# Fitting a nanobody to a charged helix on SH3 domain-binding glutamic acid-rich-like protein

A helix lined with glutamates and arginines is an awkward surface to bind. Its charged groups are comfortable in water, so a binder that covers them must replace their hydrogen bonds while finding enough nonpolar surface to make the exchange worthwhile. Such a helix, with its neighbouring loops, formed the site on SH3 domain-binding glutamic acid-rich-like protein.

The target sequence: MSGLRVYSTSVTGSREIKSQQSEVTRILDGKRIQYELVDISQDNALREEMRTLAGDPKAIPPQICNGNQYCGDYELFVEAVEQDTLQEFLKLD

The starting nanobody: EVQLVESGGGLVQPGGSLTLSCAASGFTVSGFSMAWYRQAPGKKRELVAGILSGGSLLYMDSVKGRFTISRDNAKNSVYLQMNSLRAEDTAVYYCAAVRLYEEDYEIYWGQGTLVTVSS

Predicted structure:
């Protein structure tokens, strides 16, 4: 059972955030990798959680964690896909 | 002026315990997200434990059940109780406070305290 979570927001005016969130989920879905989508617009505590895990008070979605271990942001995710190291990036056993 | 001062680090044997302290001045810890991060040589700084502003607790998976973060509002301090220490817990431990104003986000770091776990 995976503890993989993708922090996202359903409420944003940013095309960049919308596009990046969609790309992450589309790639995970296409590879049949299970994850939970966590919508930070639902609770300010989820935004605090995301930023605390990332160690960055300005962190924006998407942010990827496995359990309470931070994996990375969009740029690191795309890099892991490109280099075929996604399993390591997601900290999947 | 915001200051965070860590103390309590040192050399300890595997299986031992330490209590880290973080004394805050210039602000009241009860109104902030408070966290401990650590950085081992050659590694990126990582979250160890946090108390979010609403009181929720976070622990990285490898320390859950061994470490306890707590806050003492009367002493304006945050603590990390570290039990069952392992060699991989060796790192410089940093206290951090996140200040949220309506449009501002700031993170304040302490100077760090070294924890060495060695047999």
């Amino acid at each position: 059972m995976s503890g993989l979570r993708v922090y996202s927001t359903s409420v944003t005016g940013s095309r960049e955030i919308k596009s990046q969130q969609s790309e992450v989920t589309r790639i995970l879905d296409g590879k049949r990798i299970q994850y939970e989508l966590v919508d930070i617009s639902q609770d300010n505590a989820l935004r605090e959680e995301m930023r605390t895990l990332a160690g960055d008070p300005k962190a924006i979605p998407p942010q990827i964690c496995n359990g309470n271990q931070y994996c990375g942001d969009y740029e690191l995710f795309v890099e892991a896909v490109e280099q075929d190291t996604l399993q390591e990036f997601l900290k999947l056993d | 002026e915001v200051q965070l001062v860590e103390s309590g680090g040192g050399l300890v044997q595997p299986g031992g315990s330490l209590t880290l302290s973080c004394a805050a001045s210039g602000f009241t810890v009860s109104g902030f997200s408070m966290a401990w991060y650590r950085q081992a040589p050659g590694k990126k700084r990582e979250l160890v434990a946090g108390i979010l502003s609403g009181g929720s607790l976070l622990y990285m998976d490898s320390v859950k059940g061994r470490f306890t973060i707590s806050r003492d509002n009367a002493k304006n301090s945050v603590y990390l109780q570290m039990n069952s220490l392992r060699a991989e817990d060796t790192a410089v431990y940093y206290c951090a406070a996140v200040r949220l104003y309506e449009e501002d986000y700031e993170i304040y770091w302490g100077q760090g305290t070294l924890v060495t776990v060695s047999s």

All structures and binding outcomes described here were computed, and none was measured. Residues are numbered sequentially along each chain, without an antibody numbering scheme.

In the starting model, the nanobody used its framework as well as its binding loops, CDR1, CDR2 and CDR3. Binder S33 and S53 hydrogen-bonded to target E48, binder Y37, L47, L52 and L58 gathered around target T52, and binder Y105 and I107 lay against target P57. In each round, a script mutated the best design so far, called the reference, and mutations were carried forward only if the variant ranked better.

## Round 1: S33W/L58M

Binder S33, in CDR1, hydrogen-bonded to target E48, while L58, in CDR2, rested on target E49 and T52. With tryptophan and methionine in their places, the variant was far less likely to bind, by the model.

No reliable binding pose emerged. Tryptophan may have been too bulky for the serine's space, but its effect could not be separated from the methionine's.

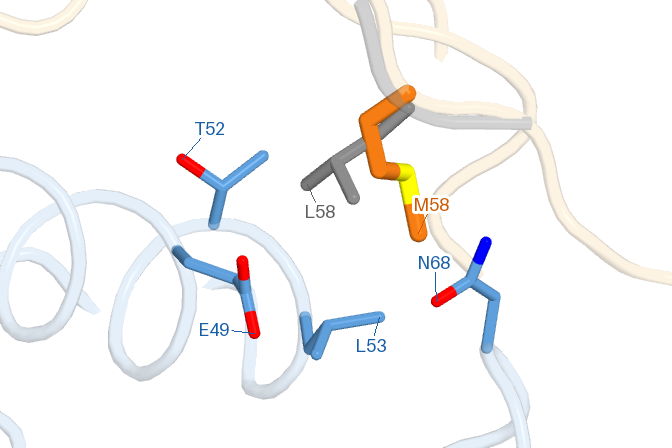
L58M laid onto the reference pose, with the old side chain in gray, the new one in orange, and target E49, T52, L53 and N68 in blue. Here and below, any dashes link polar atoms that lie close in one sampled model; some don't hold up in repeat predictions, and the text doesn't count them.

## Round 2: S33Y/L52Y

Tyrosines replaced binder S33, the partner of target E48, and binder L52, a CDR2 residue lying across target E48, E49 and T52. The pair ranked far worse than the reference.

The model could not place this nanobody with confidence. Either ring could plausibly have crowded the helix where smaller side chains had fitted.

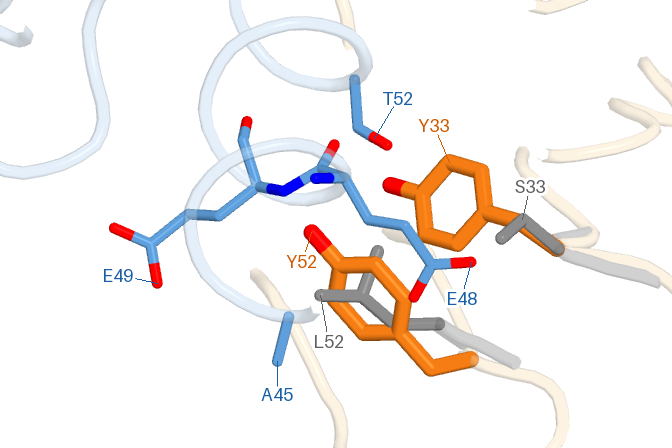
S33Y/L52Y laid onto the reference pose, beside target A45, E48, E49 and T52.

## Round 3: G31T

Binder G31, in CDR1, had no consistent contact with the target. Changing it to threonine left the prediction essentially level, and the reference kept its glycine.

The threonine found no steady partner either, which suggested that the position had room for a small side chain but little use for one.

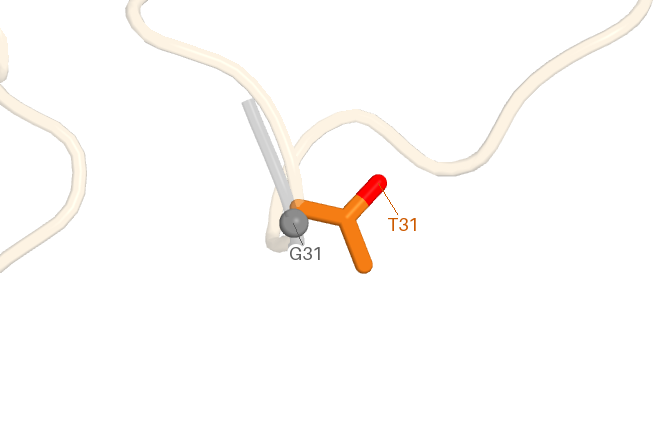
G31T, with no target residue near enough to be drawn.

## Round 4: L58R

Arginine replaced binder L58, which sat against target E49 and T52. This variant was predicted to bind far more weakly.

It had no dependable pose. An arginine near a glutamate might promise a salt bridge, but the leucine probably served as a compact cover for the nonpolar parts of those target side chains, a job poorly suited to a long, charged residue.

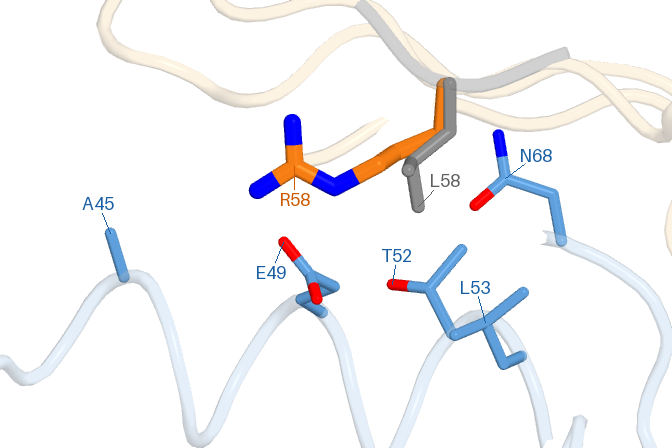
L58R laid onto the reference pose, with target A45, E49, T52, L53 and N68.

## Round 5: Y59W

Binder Y59, in CDR2, made a backbone hydrogen bond to target N68. With tryptophan there, the design came out far behind in the prediction.

The model found no convincing arrangement for the complex. Tryptophan has the same backbone groups, so the contact alone did not explain this. The larger ring may have disturbed the local structure that presented them.

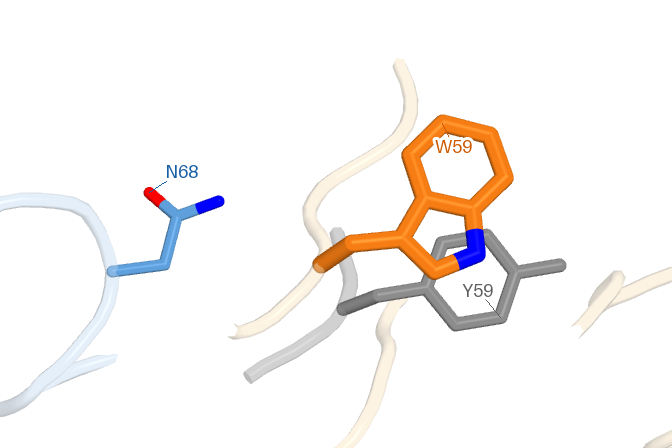
Y59W beside target N68.

## Round 6: E103D

This mutation shortened binder E103, a CDR3 residue without a steady target contact, while preserving its charge. The variant ranked better and became the reference.

D103 also stayed clear of the target, but nearby binder Y105 traded its contact with target R51 for one with K58. The benefit may therefore have been indirect, through a shift in how CDR3 sat.

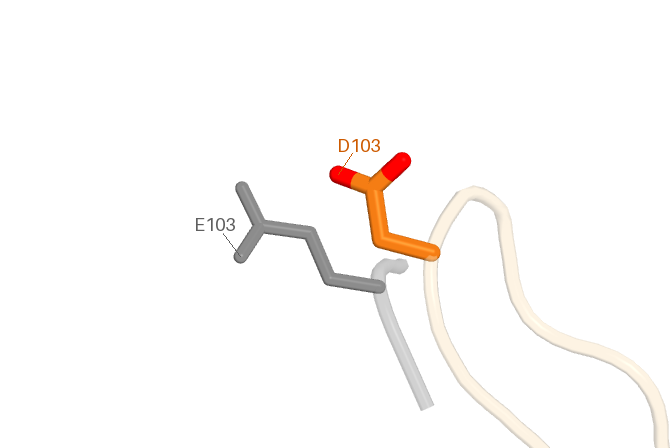
E103D, with no target residue within drawing range.

## Round 7: L58T/L100Y

Binder L58, against target E49 and T52, became threonine. Binder L100, which reached from CDR3 to target E48, R51 and P57, became tyrosine. By the model, binding was far less likely.

No trustworthy pose was available to inspect. Threonine could have covered too little of the helix, or tyrosine could have needed too much room.

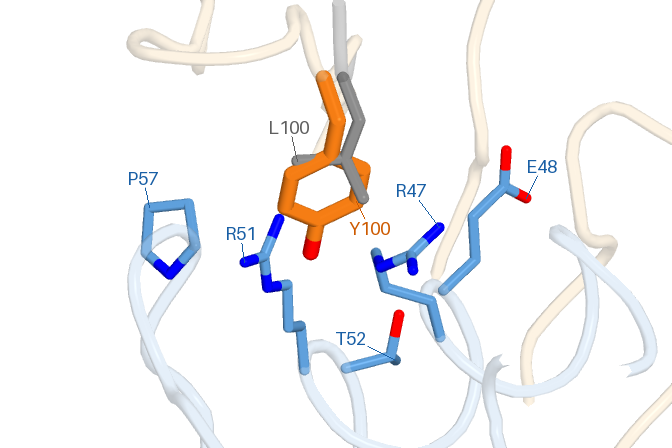
L100Y with target R47, E48, R51, T52 and P57.

## Round 8: Y101T

Threonine replaced binder Y101, a CDR3 residue that only grazed target R47. The prediction put the variant behind the reference.

T101 had no lasting target contact, and a new hydrogen bond from binder Y105 to target K58 evidently did not compensate. The tyrosine may have helped hold this stretch of the loop near the helix.

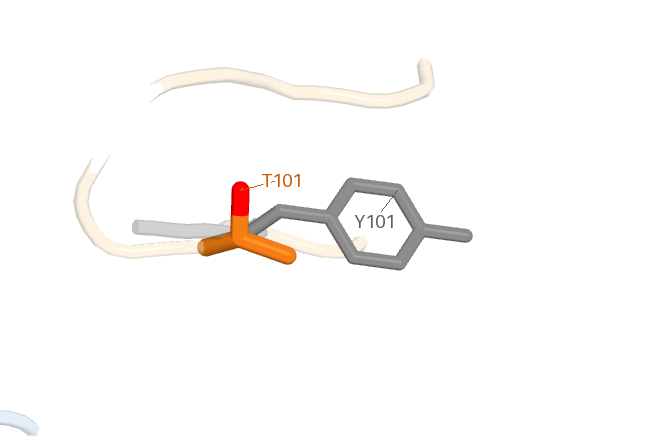
Y101T, with no target residue close enough to show.

## Round 9: S33T/S53T

Binder S33 and S53 both hydrogen-bonded to target E48, with S53, in CDR2, using its backbone as well as its side chain. Both became threonine. The resulting design was predicted to bind more tightly and took over as the reference, carrying E103D with it.

The hydrogen bonds survived, and T53 now also nestled against E48. Threonine keeps serine's hydroxyl and adds a methyl group, which probably improved the fit without depriving the carboxylate of its partners. Neither mutation was tested alone, so the credit belonged to the pair.

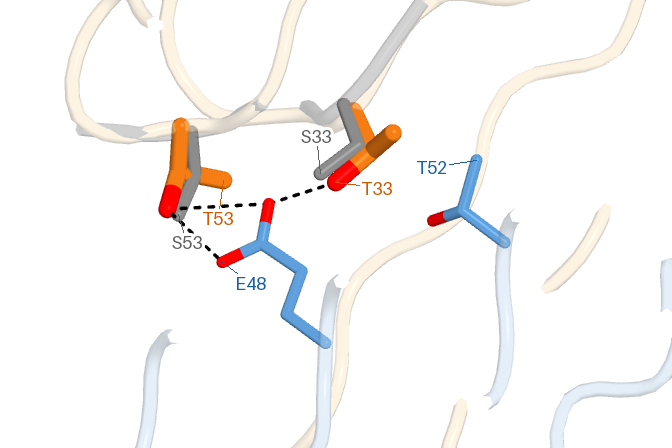
S33T/S53T with target E48 and T52.

## Round 10: T33N/Y59S

Asparagine replaced binder T33, a hydrogen-bond partner of target E48, and serine replaced Y59, whose backbone bonded to target N68. This combination ranked far worse.

Its pose was too uncertain to read. Asparagine can donate hydrogen bonds, but perhaps with unsuitable geometry here, and losing the tyrosine ring may have loosened CDR2.

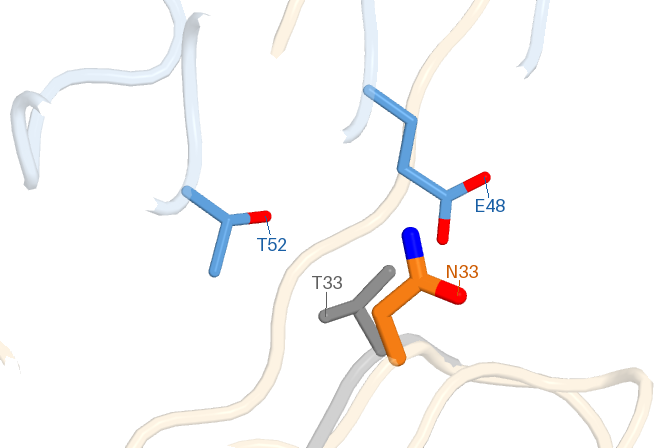
T33N laid onto the reference pose, near target E48 and T52.

## Round 11: T33I/L100T

Binder T33, bonded to target E48, became isoleucine, while L100, against target E48, R51 and P57, became threonine. Predicted binding was weaker than for the reference.

I33 still touched E48 but had no hydroxyl to offer it, and T100 only brushed R51. A backbone hydrogen bond that binder Y101 made to target R47 in the current reference also disappeared. Both polar and nonpolar losses probably contributed.

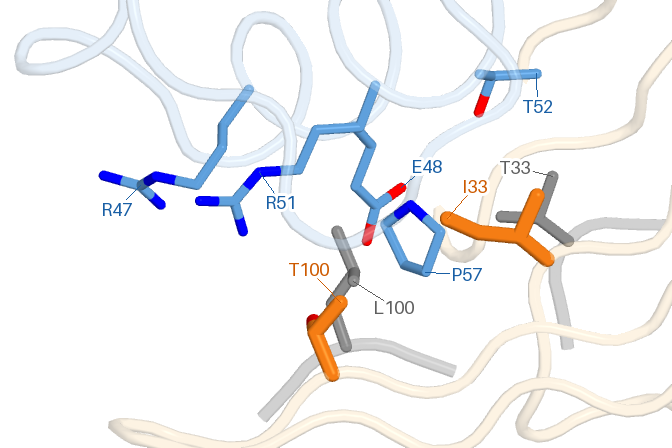
T33I/L100T with target R47, E48, R51, T52 and P57.

## Round 12: G31T/L100I

Threonine again replaced binder G31, which had no steady partner, and isoleucine replaced L100 at its contact with target E48, R51 and P57. The variant came out behind in the prediction.

T31 remained unengaged, I100 merely skimmed R51 and P57, and binder Y101 lost its backbone bond to target R47. Since G31T alone had been neutral on an earlier reference, L100I was the likelier cause. Isoleucine branches closer to the backbone than leucine and may have filled the space less well.

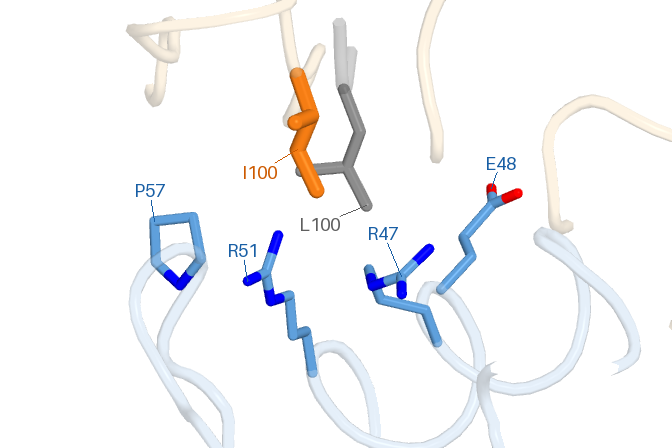
L100I with target R47, E48, R51 and P57.

## Round 13: Y105F

Binder Y105, in CDR3, leaned on target P57 and K58. Changing it to phenylalanine removed just the hydroxyl. The model judged this design far less likely to bind.

The ring kept the same neighbours, but the backbone bond from binder Y101 to target R47 was lost. The hydroxyl may have supported the shape of CDR3, though the local contacts did not explain so large a drop.

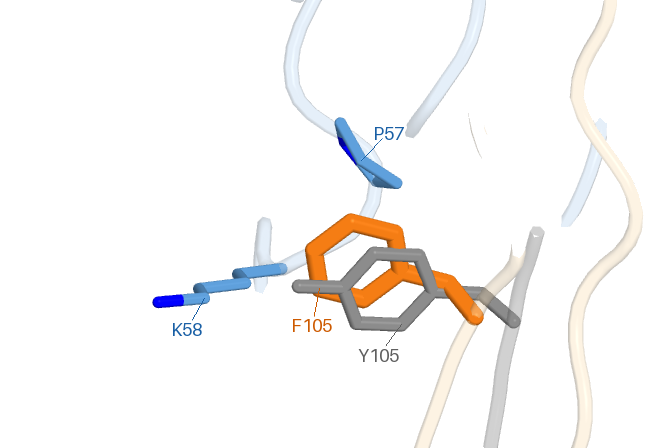
Y105F beside target P57 and K58.

## Round 14: Y101P

Proline took the place of binder Y101, whose backbone hydrogen-bonded to target R47. The variant ranked far worse than the reference.

P101 made no steady contact with the target. Proline lacks a backbone NH and restricts loop geometry, either of which could have mattered. Threonine had also lost touch here, so the missing tyrosine side chain may have added to the cost.

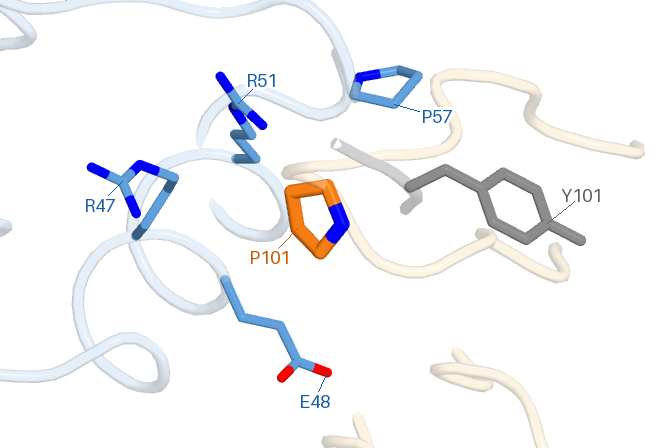
Y101P, with the old binder laid onto the new pose, near target R47, E48, R51 and P57.

## Round 15: L52T/L58N

Binder L52 covered target E48, E49 and T52, and binder L58 now rested on target T52. With threonine and asparagine in their respective places, the nanobody was predicted to bind far more weakly.

The model settled on no reliable pose. The smaller, polar side chains probably broke up the nonpolar patch facing the helix, although their individual effects were unresolved.

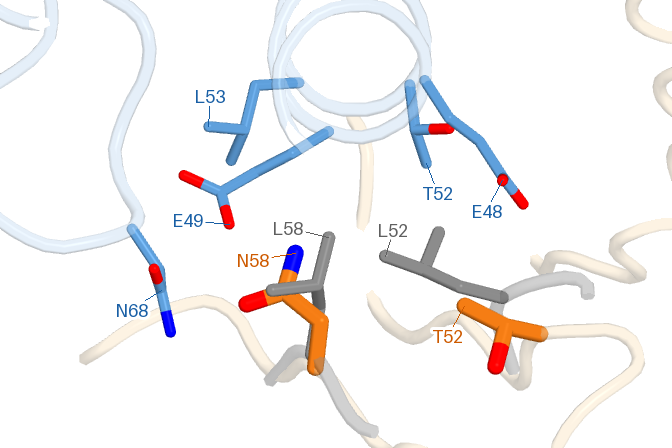
L52T/L58N laid onto the reference pose, with target E48, E49, T52, L53 and N68.

## Round 16: T53R/E102I

Arginine replaced binder T53, which both touched and hydrogen-bonded to target E48. Isoleucine replaced E102, a CDR3 residue in glancing contact with target R47. Together they ranked worse.

R53 kept the backbone bond and the packing against E48 but lost the side-chain hydrogen bond, while I102 had no steady contact. A well-placed hydroxyl may have served E48 better than a flexible positive charge, though removing an acid near R47 could also have hurt.

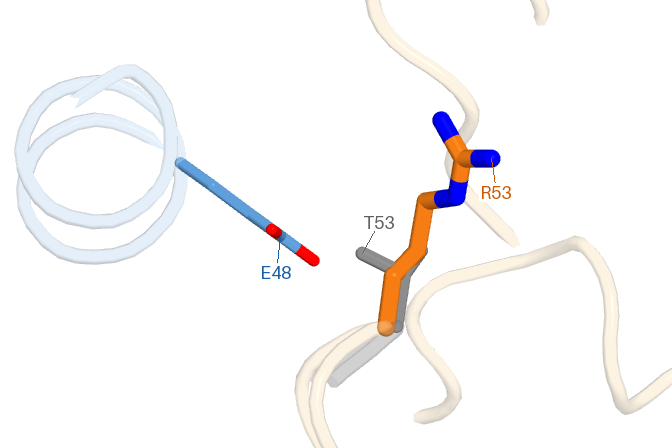
T53R beside target E48.

## Round 17: Y59Q/L100H

Binder Y59, backbone-bonded to target N68, became glutamine, and L100, against target E48, R51 and P57, became histidine. In the prediction, this design fell far behind.

Q59 preserved the bond to N68. H100 lay against R51 and P57 and hydrogen-bonded to R51, but no longer touched E48, and binder Y101 lost its backbone bond to target R47. Those losses, or the missing ring at position 59, may have outweighed the new bond.

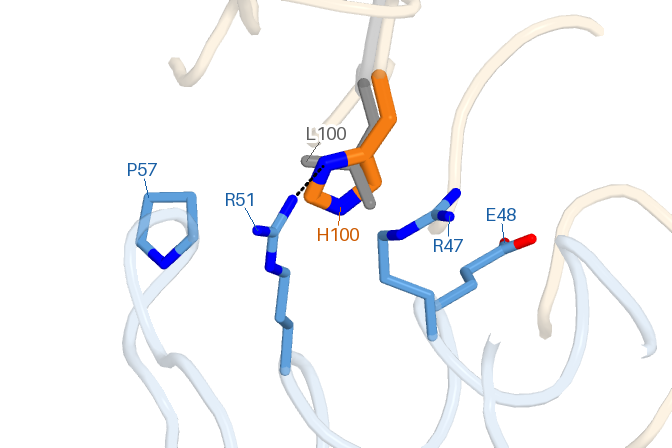
L100H with target R47, E48, R51 and P57.

## Round 18: E102D/I107S

In CDR3, aspartate replaced binder E102, which lightly touched target R47, and serine replaced I107, which sat against target P57. The variant came out ahead in the prediction and became the reference.

D102 still grazed R47, and S107 made only faint contact with P57. These contacts did not explain the gain. One or both shorter side chains may have let the loop settle more comfortably.

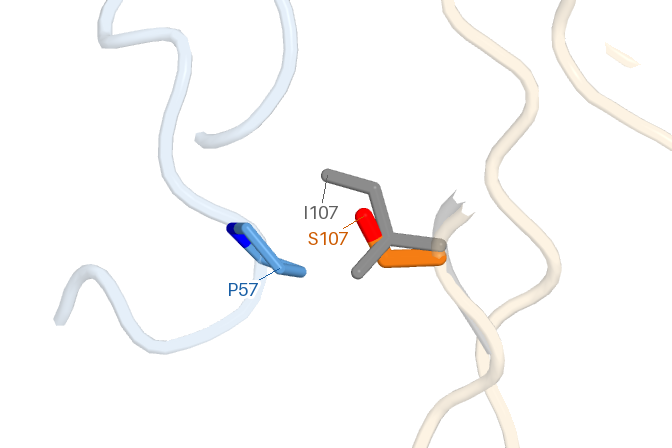
I107S beside target P57.

## The final design

The best design combined S33T/S53T/E102D/E103D/I107S. It ranked far better than the start, and its interface was predicted with confidence.

Its sequence: EVQLVESGGGLVQPGGSLTLSCAASGFTVSGFTMAWYRQAPGKKRELVAGILTGGSLLYMDSVKGRFTISRDNAKNSVYLQMNSLRAEDTAVYYCAAVRLYDDDYESYWGQGTLVTVSS

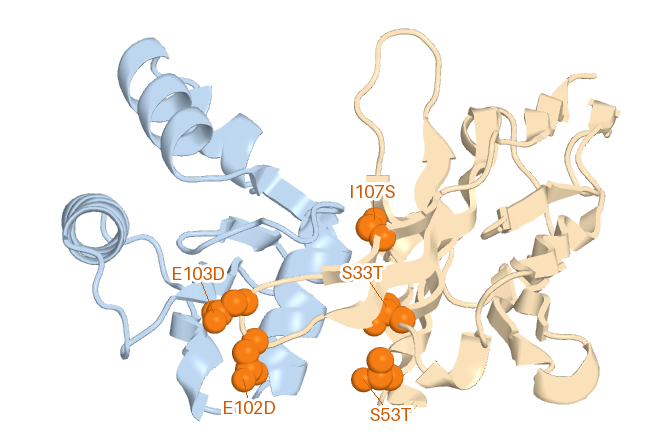
The whole final complex, with the target in pale blue, the binder in pale orange, and side chains that differ from the start as orange spheres.

## What this target wants from a binder

Around target E48, the predictions favored small hydroxyl-bearing side chains at binder positions 33 and 53, with a pair of threonines doing best. Beside them, they favored leucines at binder 52 and 58, covering target E49 and T52. The unmutated framework extended this surface: binder L47 lay against target T52 and L53, while binder Y37 and R45 hydrogen-bonded to the target backbone at T52 and G55, respectively.

The predictions also favored leucine at binder 100, spanning target R47, E48, R51 and P57, and tyrosines at 59, 101 and 105. Y59 and Y101 offered backbone hydrogen bonds to target N68 and R47, while Y105 covered target P57 and K58. At the edge of the interface, the preferred design had aspartates at 102 and 103 and serine at 107.

By the model, the changes to avoid were bulky or hydroxyl-free replacements at binder 33 and 53, polar or charged residues in the leucine patch, and CDR3 mutations that cost the backbone bond to target R47, though several of these lessons rested on paired mutations. Overall, the predictions favored modest adjustments that kept the glutamate's hydrogen bonds and the helix's nonpolar cover intact.